# Mutations in a nanobody designed against antibiotic biosynthesis monooxygenase from an unclassified Aureimonas

Target sequence: MSDKVFVFAQVIPHEGKADALREALQALVAHTRTEAGFIQYDLHESTEKPDHFAFYEVWADQAALDAHAGSNFMKAHSTRTAEWVQSVSIKTYCKI

Starting nanobody, numbered sequentially like the target: EVQLVESGGGLVQAGGSLRLSCVASGITINRGFHAWYRQPPGNERDWVATILRRYTDYADSVKGRFTVSRDNAKNTLYLQMNSLEPEDTATYYCWDGEDDIWGQGTLVTVSS

Here is the predicted structure of the unmutated complex.
């Protein structure tokens, strides 16, 4: 029985903030690869809408995802980027 | 051989300062992802500070007290630690995110 959690997220920066946000998101990707329960954490940039970003994530279980979301890194990341982000969409799935 | 070697740890009184160094060999510390992590006795390793190019960020518990920096000429990453508290006691690890390489760690003990 698989407990894996799959996440699709989109992050859209405010005008003029894309370069700063991209750098912060790249740092988040690098850090996330050190976390327990990490399986996949890929950052993408839209081919249709410049500077729109998307994540595809796979976590070993919900506890791993929860730990990532509540981590000291994520707290600092969210504070640093709050004024750069226009919108965020985060959707979680289980595989069928 | 690719290696990261931390140094500068030791025993220091609360309120004191230390500067940790991480000397790289076999790779160049330049514009890639580098970070400091720490592992308090009996606890999980936790993130301290990140540097990517000119971008830096810090865990809330150390912000304002710790500064990460890089000296490309010396191929060395630094962590300046000021206003040290007993809760800062840990083994400190340097990490190169480009190649996923960890140092062996340097112990910092902060006495009250």
């Amino acid at each position: 029985m698989s407990d894996k959690v799959f996440v699709f997220a989109q992050v859209i920066p405010h005008e003029g903030k894309a370069d700063a946000l991209r750098e912060a998101l790249q740092a988040l990707v690098a850090h996330t690869r050190t976390e327990a329960g990490f399986i996949q954490y890929d950052l993408h940039e839209s081919t249709e809408k410049p500077d729109h970003f998307a994540f595809y994530e796979v976590w070993a279980d919900q506890a791993a995802l929860d730990a990532h979301a509540g981590s000291n890194f994520m707290k600092a990341h969210s504070t640093r980027t709050a004024e750069w982000v226009q919108s965020v969409s985060i959707k979680t799935y289980c595989k069928i | 051989e690719v290696q990261l070697v931390e140094s500068g740890g030791g025993l220091v009184q609360a309120g004191g300062s230390l500067r940790l160094s991480c000397v790289a060999s076999g790779i160049t510390i330049n514009r890639g992802f580098h970070a400091w992590y720490r592992q308090p006795p009996g606890n999980e390793r936790d993130w301290v500070a990140t540097i990517l190019r000119r971008y830096t960020d810090y865990a809330d518990s150390v912000k304002g007290r710790f500064t990460v920096s890089r000296d490309n000429a010396k191929n060395t990453l630094y962590l300046q630690m000021n206003s040290l508290e007993p809760e800062d006691t840990a083994t400190y690890y340097c990490w190169d995110g480009e190649d996923d390489i960890w140092g062996q760690g340097t112990l910092v003990t902060v006495s009250s």

All structures and changes in binding were computed by structure prediction rather than measured in the laboratory.

## Arginine 54 to lysine and aspartate 57 to phenylalanine

This variant of the nanobody's CDR2 ranked far lower than the starting design, which remained the baseline. Arg54 had made no steady contact, whereas Asp57 had formed a salt bridge with target Arg80. Phenylalanine cannot supply that charge, but with no reliable complex predicted, the cause remained uncertain.

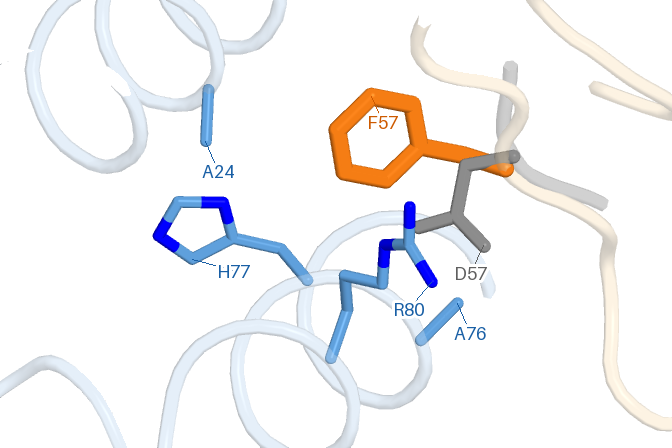
Aspartate 57 to phenylalanine near target Ala76 and Arg80, with the old side chain gray, the new one orange and target residues blue. In every panel, a dashed line is a polar contact in that particular model; the text goes by what most predictions agree on, which may be fewer bonds.

## Tyrosine 55 to asparagine and aspartate 100 to arginine

The pair was predicted to strengthen binding and became the baseline. In CDR2, Tyr55 had covered target Glu23, Ala24, Ala27 and Arg80; the smaller Asn55 instead hydrogen-bonded to Glu23. In CDR3, Asp100 had lacked a steady partner, while Arg100 lay against target Arg33 despite their like charges. Arginines can stack their flat ends, although neither mutation could be credited alone.

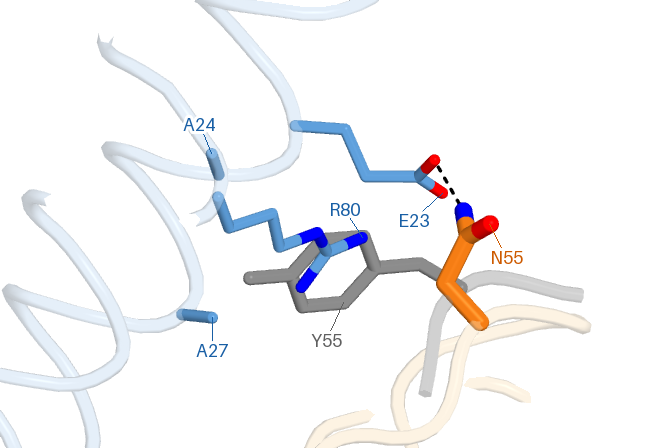
Tyrosine 55 to asparagine beside target Glu23, Ala24, Ala27 and Arg80.

## Arginine 53 to asparagine

This CDR2 mutation left the ranking about level and was not kept. Arg53 had made a salt bridge with target Glu23 and a hydrogen bond to Gln26, whereas Asn53 only hydrogen-bonded to Glu23. The charge pair therefore seemed dispensable.

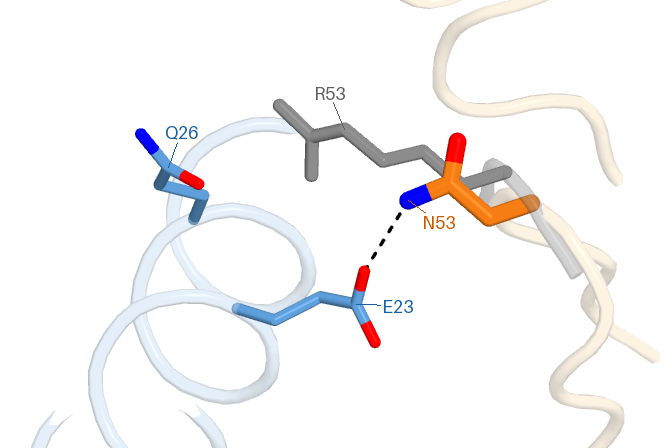
Arginine 53 to asparagine near target Glu23 and Gln26.

## Tyrosine 58 to leucine and arginine 100 to serine

This variant came out far behind in the prediction, with no dependable binding geometry. Tyr58 in CDR2 had only grazed target Ala76, and serine was probably too short to replace Arg100 against target Arg33. Either mutation could have been responsible.

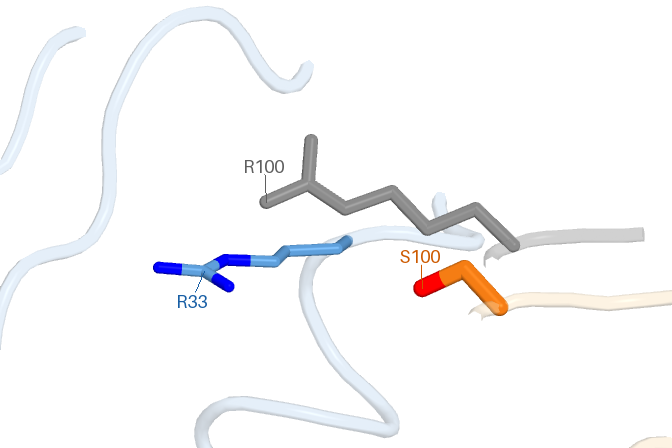
Arginine 100 to serine beside target Arg33.

## Leucine 52 to valine, arginine 53 to aspartate and arginine 100 to tyrosine

Much weaker binding was predicted, and the baseline stood. Leu52 in CDR2 had rested on target Glu23, Gln26 and Ala27. Asp53 may have been repelled by Glu23, while Tyr100 put a ring where arginine had met target Arg33. No convincing complex emerged to separate these effects.

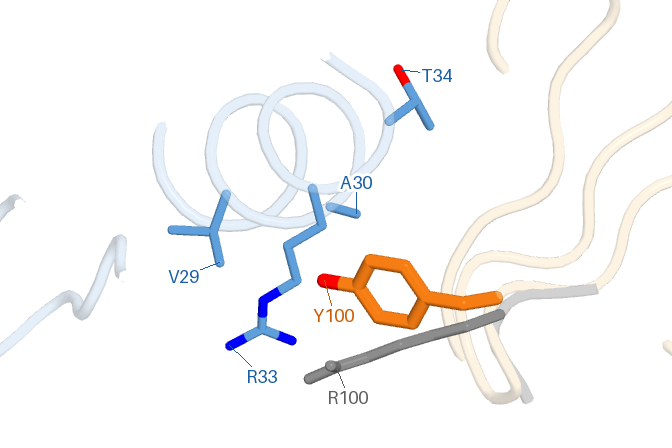
Arginine 100 to tyrosine, overlaid on the earlier pose near target Ala30, Arg33 and Thr34.

## Aspartate 57 to valine

Valine was inferior by the score and was discarded. In this baseline, Asp57 only brushed target Ala76 and Arg80. Val57 packed against Arg80, but nanobody Phe33, Tyr37 and Leu52 lost contact with target His31, Thr34 and Gln26, respectively. These losses may have outweighed the new packing there and at target Gln26 and Ala30.

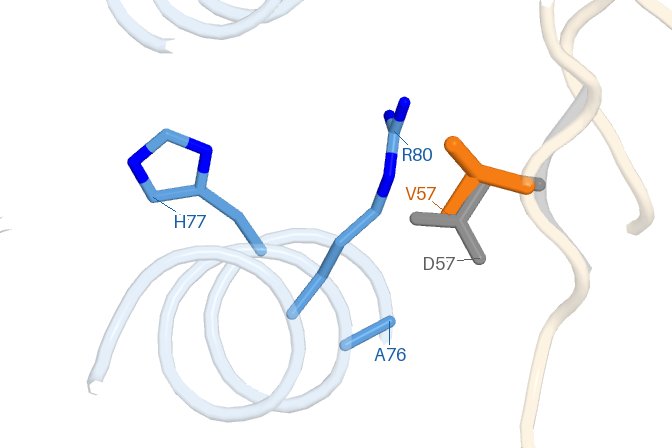
Aspartate 57 to valine near target Ala76, His77 and Arg80.

## Phenylalanine 33 to leucine and aspartate 57 to glutamine

The variant ranked lower than the baseline. In CDR1, Leu33 kept the contacts of Phe33 with target Ala27 and Ala30 but no longer reached His31. Gln57 improved on the glancing aspartate contacts, packing against target Ala76 and Arg80 and hydrogen-bonding to the Ala76 backbone. Nanobody Tyr37 and Leu52 also lost contacts, so thinner coverage of the Gln26–Thr34 helical face was a plausible cause.

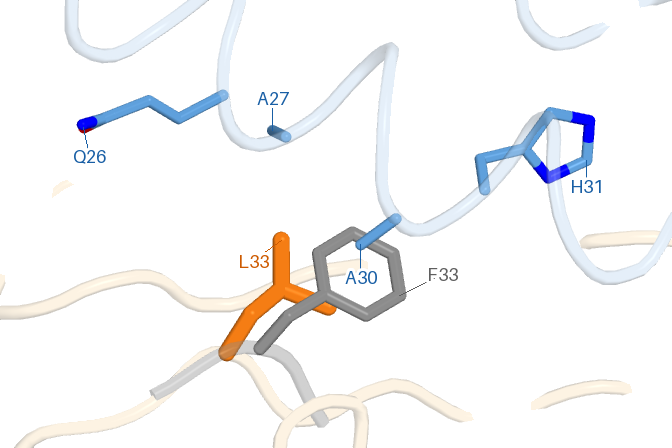
Phenylalanine 33 to leucine beside target Ala27, Ala30 and His31.

## Asparagine 55 to serine and arginine 100 to tyrosine

This combination was predicted to weaken binding greatly and could not be placed reliably on the target. Asn55 had hydrogen-bonded to target Glu23, a role serine could in principle fill. Suspicion thus fell on Tyr100 replacing the arginine beside target Arg33, although that mutation was not isolated.

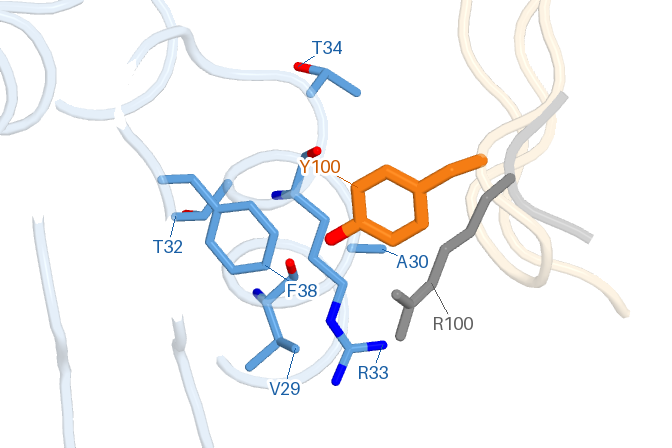
Arginine 100 to tyrosine, superposed on the earlier pose near target Arg33, Thr34 and Phe38.

## Leucine 52 to aspartate, arginine 53 to histidine and aspartate 57 to lysine

These mutations came out far behind the baseline, yielding no trustworthy pose. Leu52 and Arg53 had both engaged target Glu23, and Asp57 had lain near target Arg80. Asp52 and Lys57 each introduced a like charge near those partners, so repulsion may have contributed.

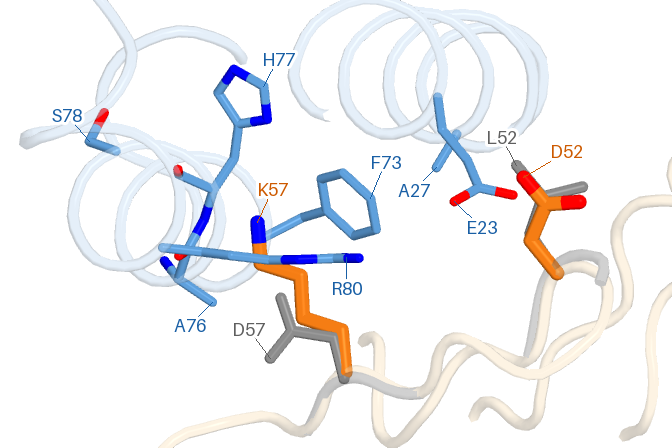
Leucine 52 to aspartate and aspartate 57 to lysine, overlaid on the earlier pose near target Glu23 and Arg80.

## Leucine 52 to glycine, arginine 53 to proline and arginine 54 to lysine

This variant was predicted to bind more tightly, and all three mutations entered the baseline. Gly52 and Pro53 gave up the leucine packing and arginine salt bridge, only skimming target Glu23. However, Lys54 engaged Glu23 through a backbone hydrogen bond that Arg54 had not made, and Asn55 gained another. Nanobody Phe33 shifted from target Ala30 and His31 toward Glu23 and Gln26. Flexible glycine beside rigid proline may have reshaped the loop to present its backbone.

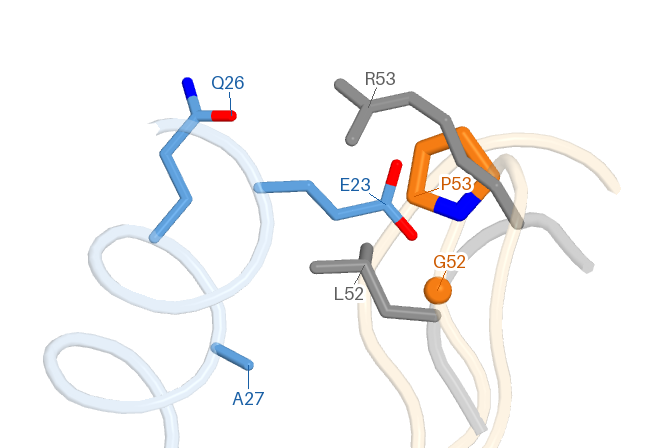
Leucine 52 to glycine and arginine 53 to proline near target Glu23, Gln26 and Ala27.

## Aspartate 57 to phenylalanine

The mutation was superior by the score and was carried forward. Asp57 had regained its salt bridge with target Arg80; Phe57 exchanged it for packing across target Glu23, Ala24, Ala27 and Arg80. Small alanines leave room for a ring, and this was the patch once covered by Tyr55. That tyrosine's presence might explain why Phe57 and Lys54 had fared poorly in the starting design.

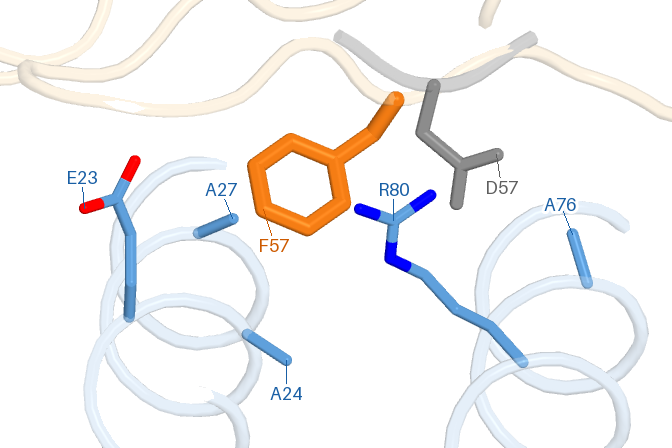
Aspartate 57 to phenylalanine among target Glu23, Ala24, Ala27 and Arg80.

## Threonine 56 to alanine, tryptophan 95 to asparagine and arginine 100 to glutamine

The variant ranked far below the new baseline, and its placement was uncertain. Thr56 in CDR2 had bonded to target Arg80 through its backbone, which alanine could also offer. Trp95 in CDR3 had packed against target Thr34 and hydrogen-bonded to the Ala30 backbone. Losing this large ring, or the Arg100 contact with target Arg33, seemed the likelier cause.

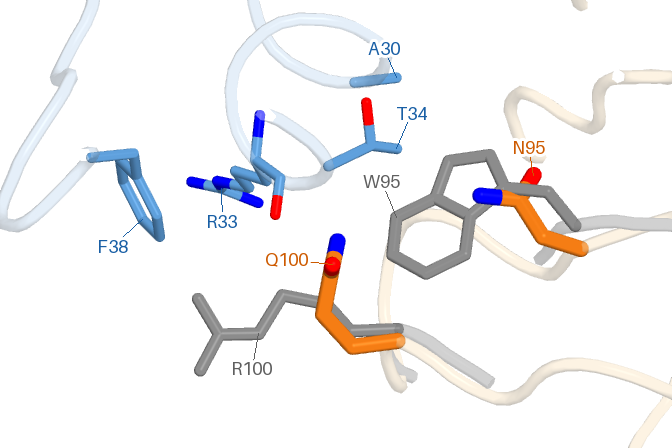
Tryptophan 95 to asparagine and arginine 100 to glutamine, overlaid on the earlier pose near target Ala30, Arg33 and Thr34.

## Glycine 52 to glutamine, glycine 97 to leucine and arginine 100 to tyrosine

Predicted binding weakened sharply, and no credible complex was obtained. Gly52 had only lightly touched target Glu23, as had Gly97 of CDR3 with target Ala30. Larger residues may have crowded the helix or strained the loops, while Tyr100 again displaced the arginine beside target Arg33.

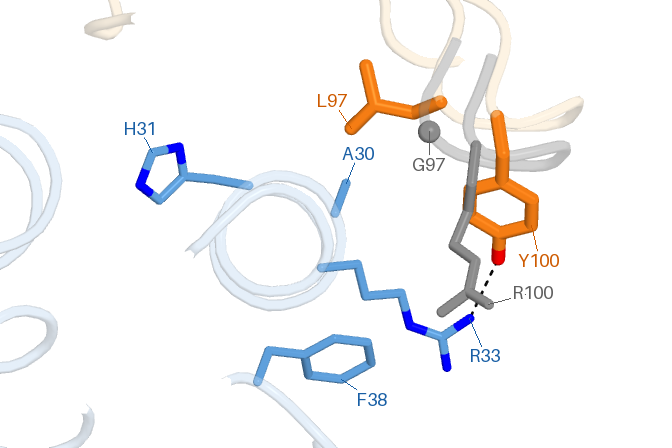
Glycine 97 to leucine and arginine 100 to tyrosine near target Ala30, His31 and Arg33.

## Glycine 52 to serine, lysine 54 to arginine and phenylalanine 57 to isoleucine

This variant came out behind and was not retained. Ser52 added a hydrogen bond and Arg54 a salt bridge to target Glu23. Ile57, however, packed against target Phe73 and Arg80, abandoning Glu23, Ala24 and Ala27. Nanobody Asp46 and Trp95 also lost hydrogen bonds to target Asn72 and Ala30. The extra polar contacts apparently did not compensate.

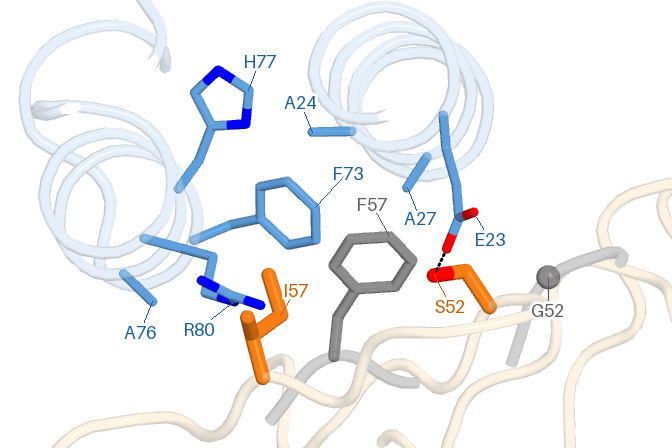
Glycine 52 to serine and phenylalanine 57 to isoleucine near target Glu23, Ala27, Phe73 and Arg80.

## Asparagine 55 to serine and arginine 100 to methionine

The prediction was essentially unchanged, so the baseline stayed. Ser55 preserved the hydrogen bonds of Asn55 to target Glu23 and added one to Arg80. Met100 still packed against target Arg33, without the like charge. A long, flexible side chain may therefore have mattered more than charge at position 100.

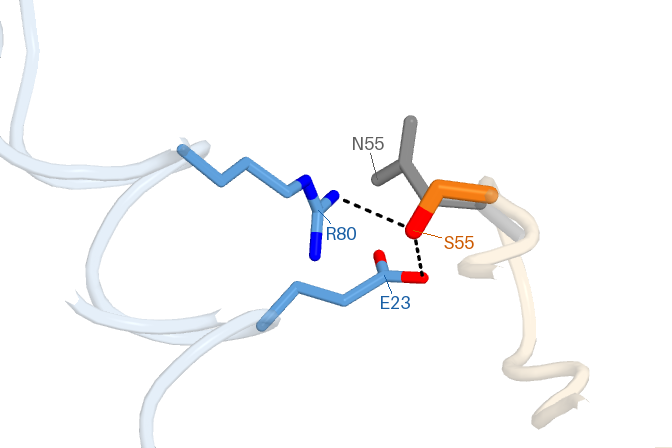
Asparagine 55 to serine with target Glu23 and Arg80.

## Phenylalanine 33 to histidine and arginine 100 to aspartate

This pair was far inferior by the score. His33 retained the contacts of Phe33 with target Gln26, Ala27 and Ala30 but lost Glu23, while nanobody Phe57 lost target Glu23 and Ala24. Despite its complementary charge, Asp100 made no steady contact where Arg100 had met target Arg33. Reduced packing at both sites may have been responsible.

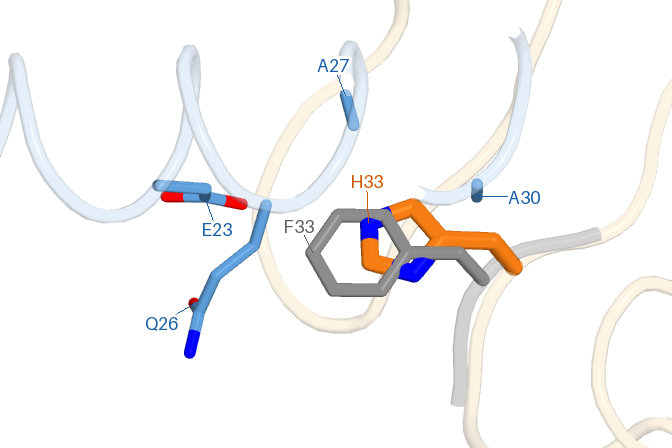
Phenylalanine 33 to histidine near target Glu23, Gln26, Ala27 and Ala30.

## Phenylalanine 33 to serine and glycine 97 to asparagine

The variant was predicted to bind much more weakly and was set aside. Asn97 went beyond the slight touch of glycine, packing against target Ala30 and Arg33 and hydrogen-bonding to the latter. Ser33, however, scarcely reached target Ala27 and Ala30, suggesting that the loss of the ring dominated.

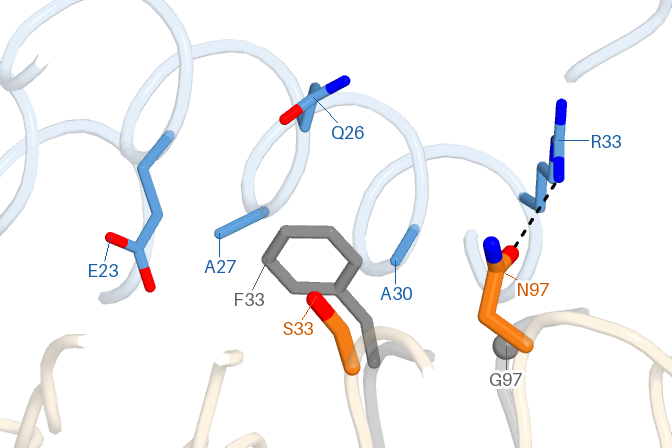
Phenylalanine 33 to serine and glycine 97 to asparagine near target Ala27, Ala30 and Arg33.

## The final design and the target's preferences

The best design carried Gly52, Pro53, Lys54, Asn55, Phe57 and Arg100. It ranked far higher than the starting nanobody, and its interface was predicted with confidence.

Final sequence: EVQLVESGGGLVQAGGSLRLSCVASGITINRGFHAWYRQPPGNERDWVATIGPKNTFYADSVKGRFTVSRDNAKNTLYLQMNSLEPEDTATYYCWDGEDRIWGQGTLVTVSS

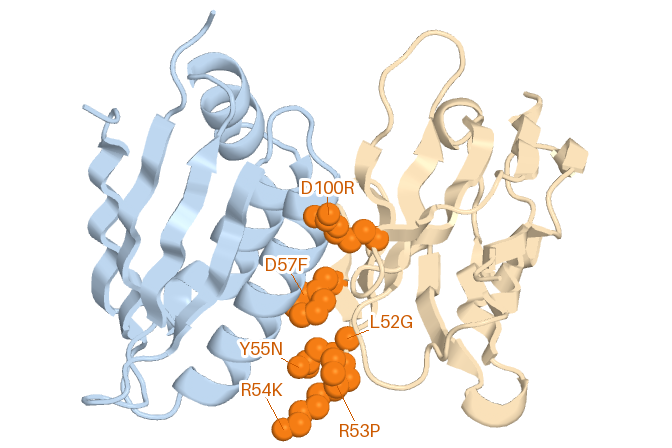
The final complex, with the target pale blue, the nanobody pale orange and the mutated side chains as orange spheres.

The predictions favored phenylalanine at nanobody positions 33 and 57, covering the alanine-rich helical face from target Glu23 to Ala30, with Phe57 also reaching Arg80. The gain from Phe57 appeared after position 55 had been made smaller and CDR2 remodelled. That loop did best with Gly52 and Pro53, backbone hydrogen bonds from positions 54 and 55 to target Glu23, and a small polar side chain at 55. Position 100 suited a long, flexible residue against target Arg33, such as arginine or, alongside Ser55, methionine.

The rest of the modelled interface rested on nanobody Tyr37 at target His31 and Thr34, Trp95 and Trp102 at Thr34, Trp47 at Phe73 and Ala76, and hydrogen bonds from Asp46 to Asn72 and from the Thr56 backbone to Arg80. Of these, only Thr56 and Trp95 were mutated.

The predictions disfavored smaller or more polar residues at 33, valine or isoleucine at 57, and tyrosine or short polar residues at 100, though mostly in combination with other mutations. Overall, they favored broad aromatic packing and a well-placed loop backbone over additional salt bridges.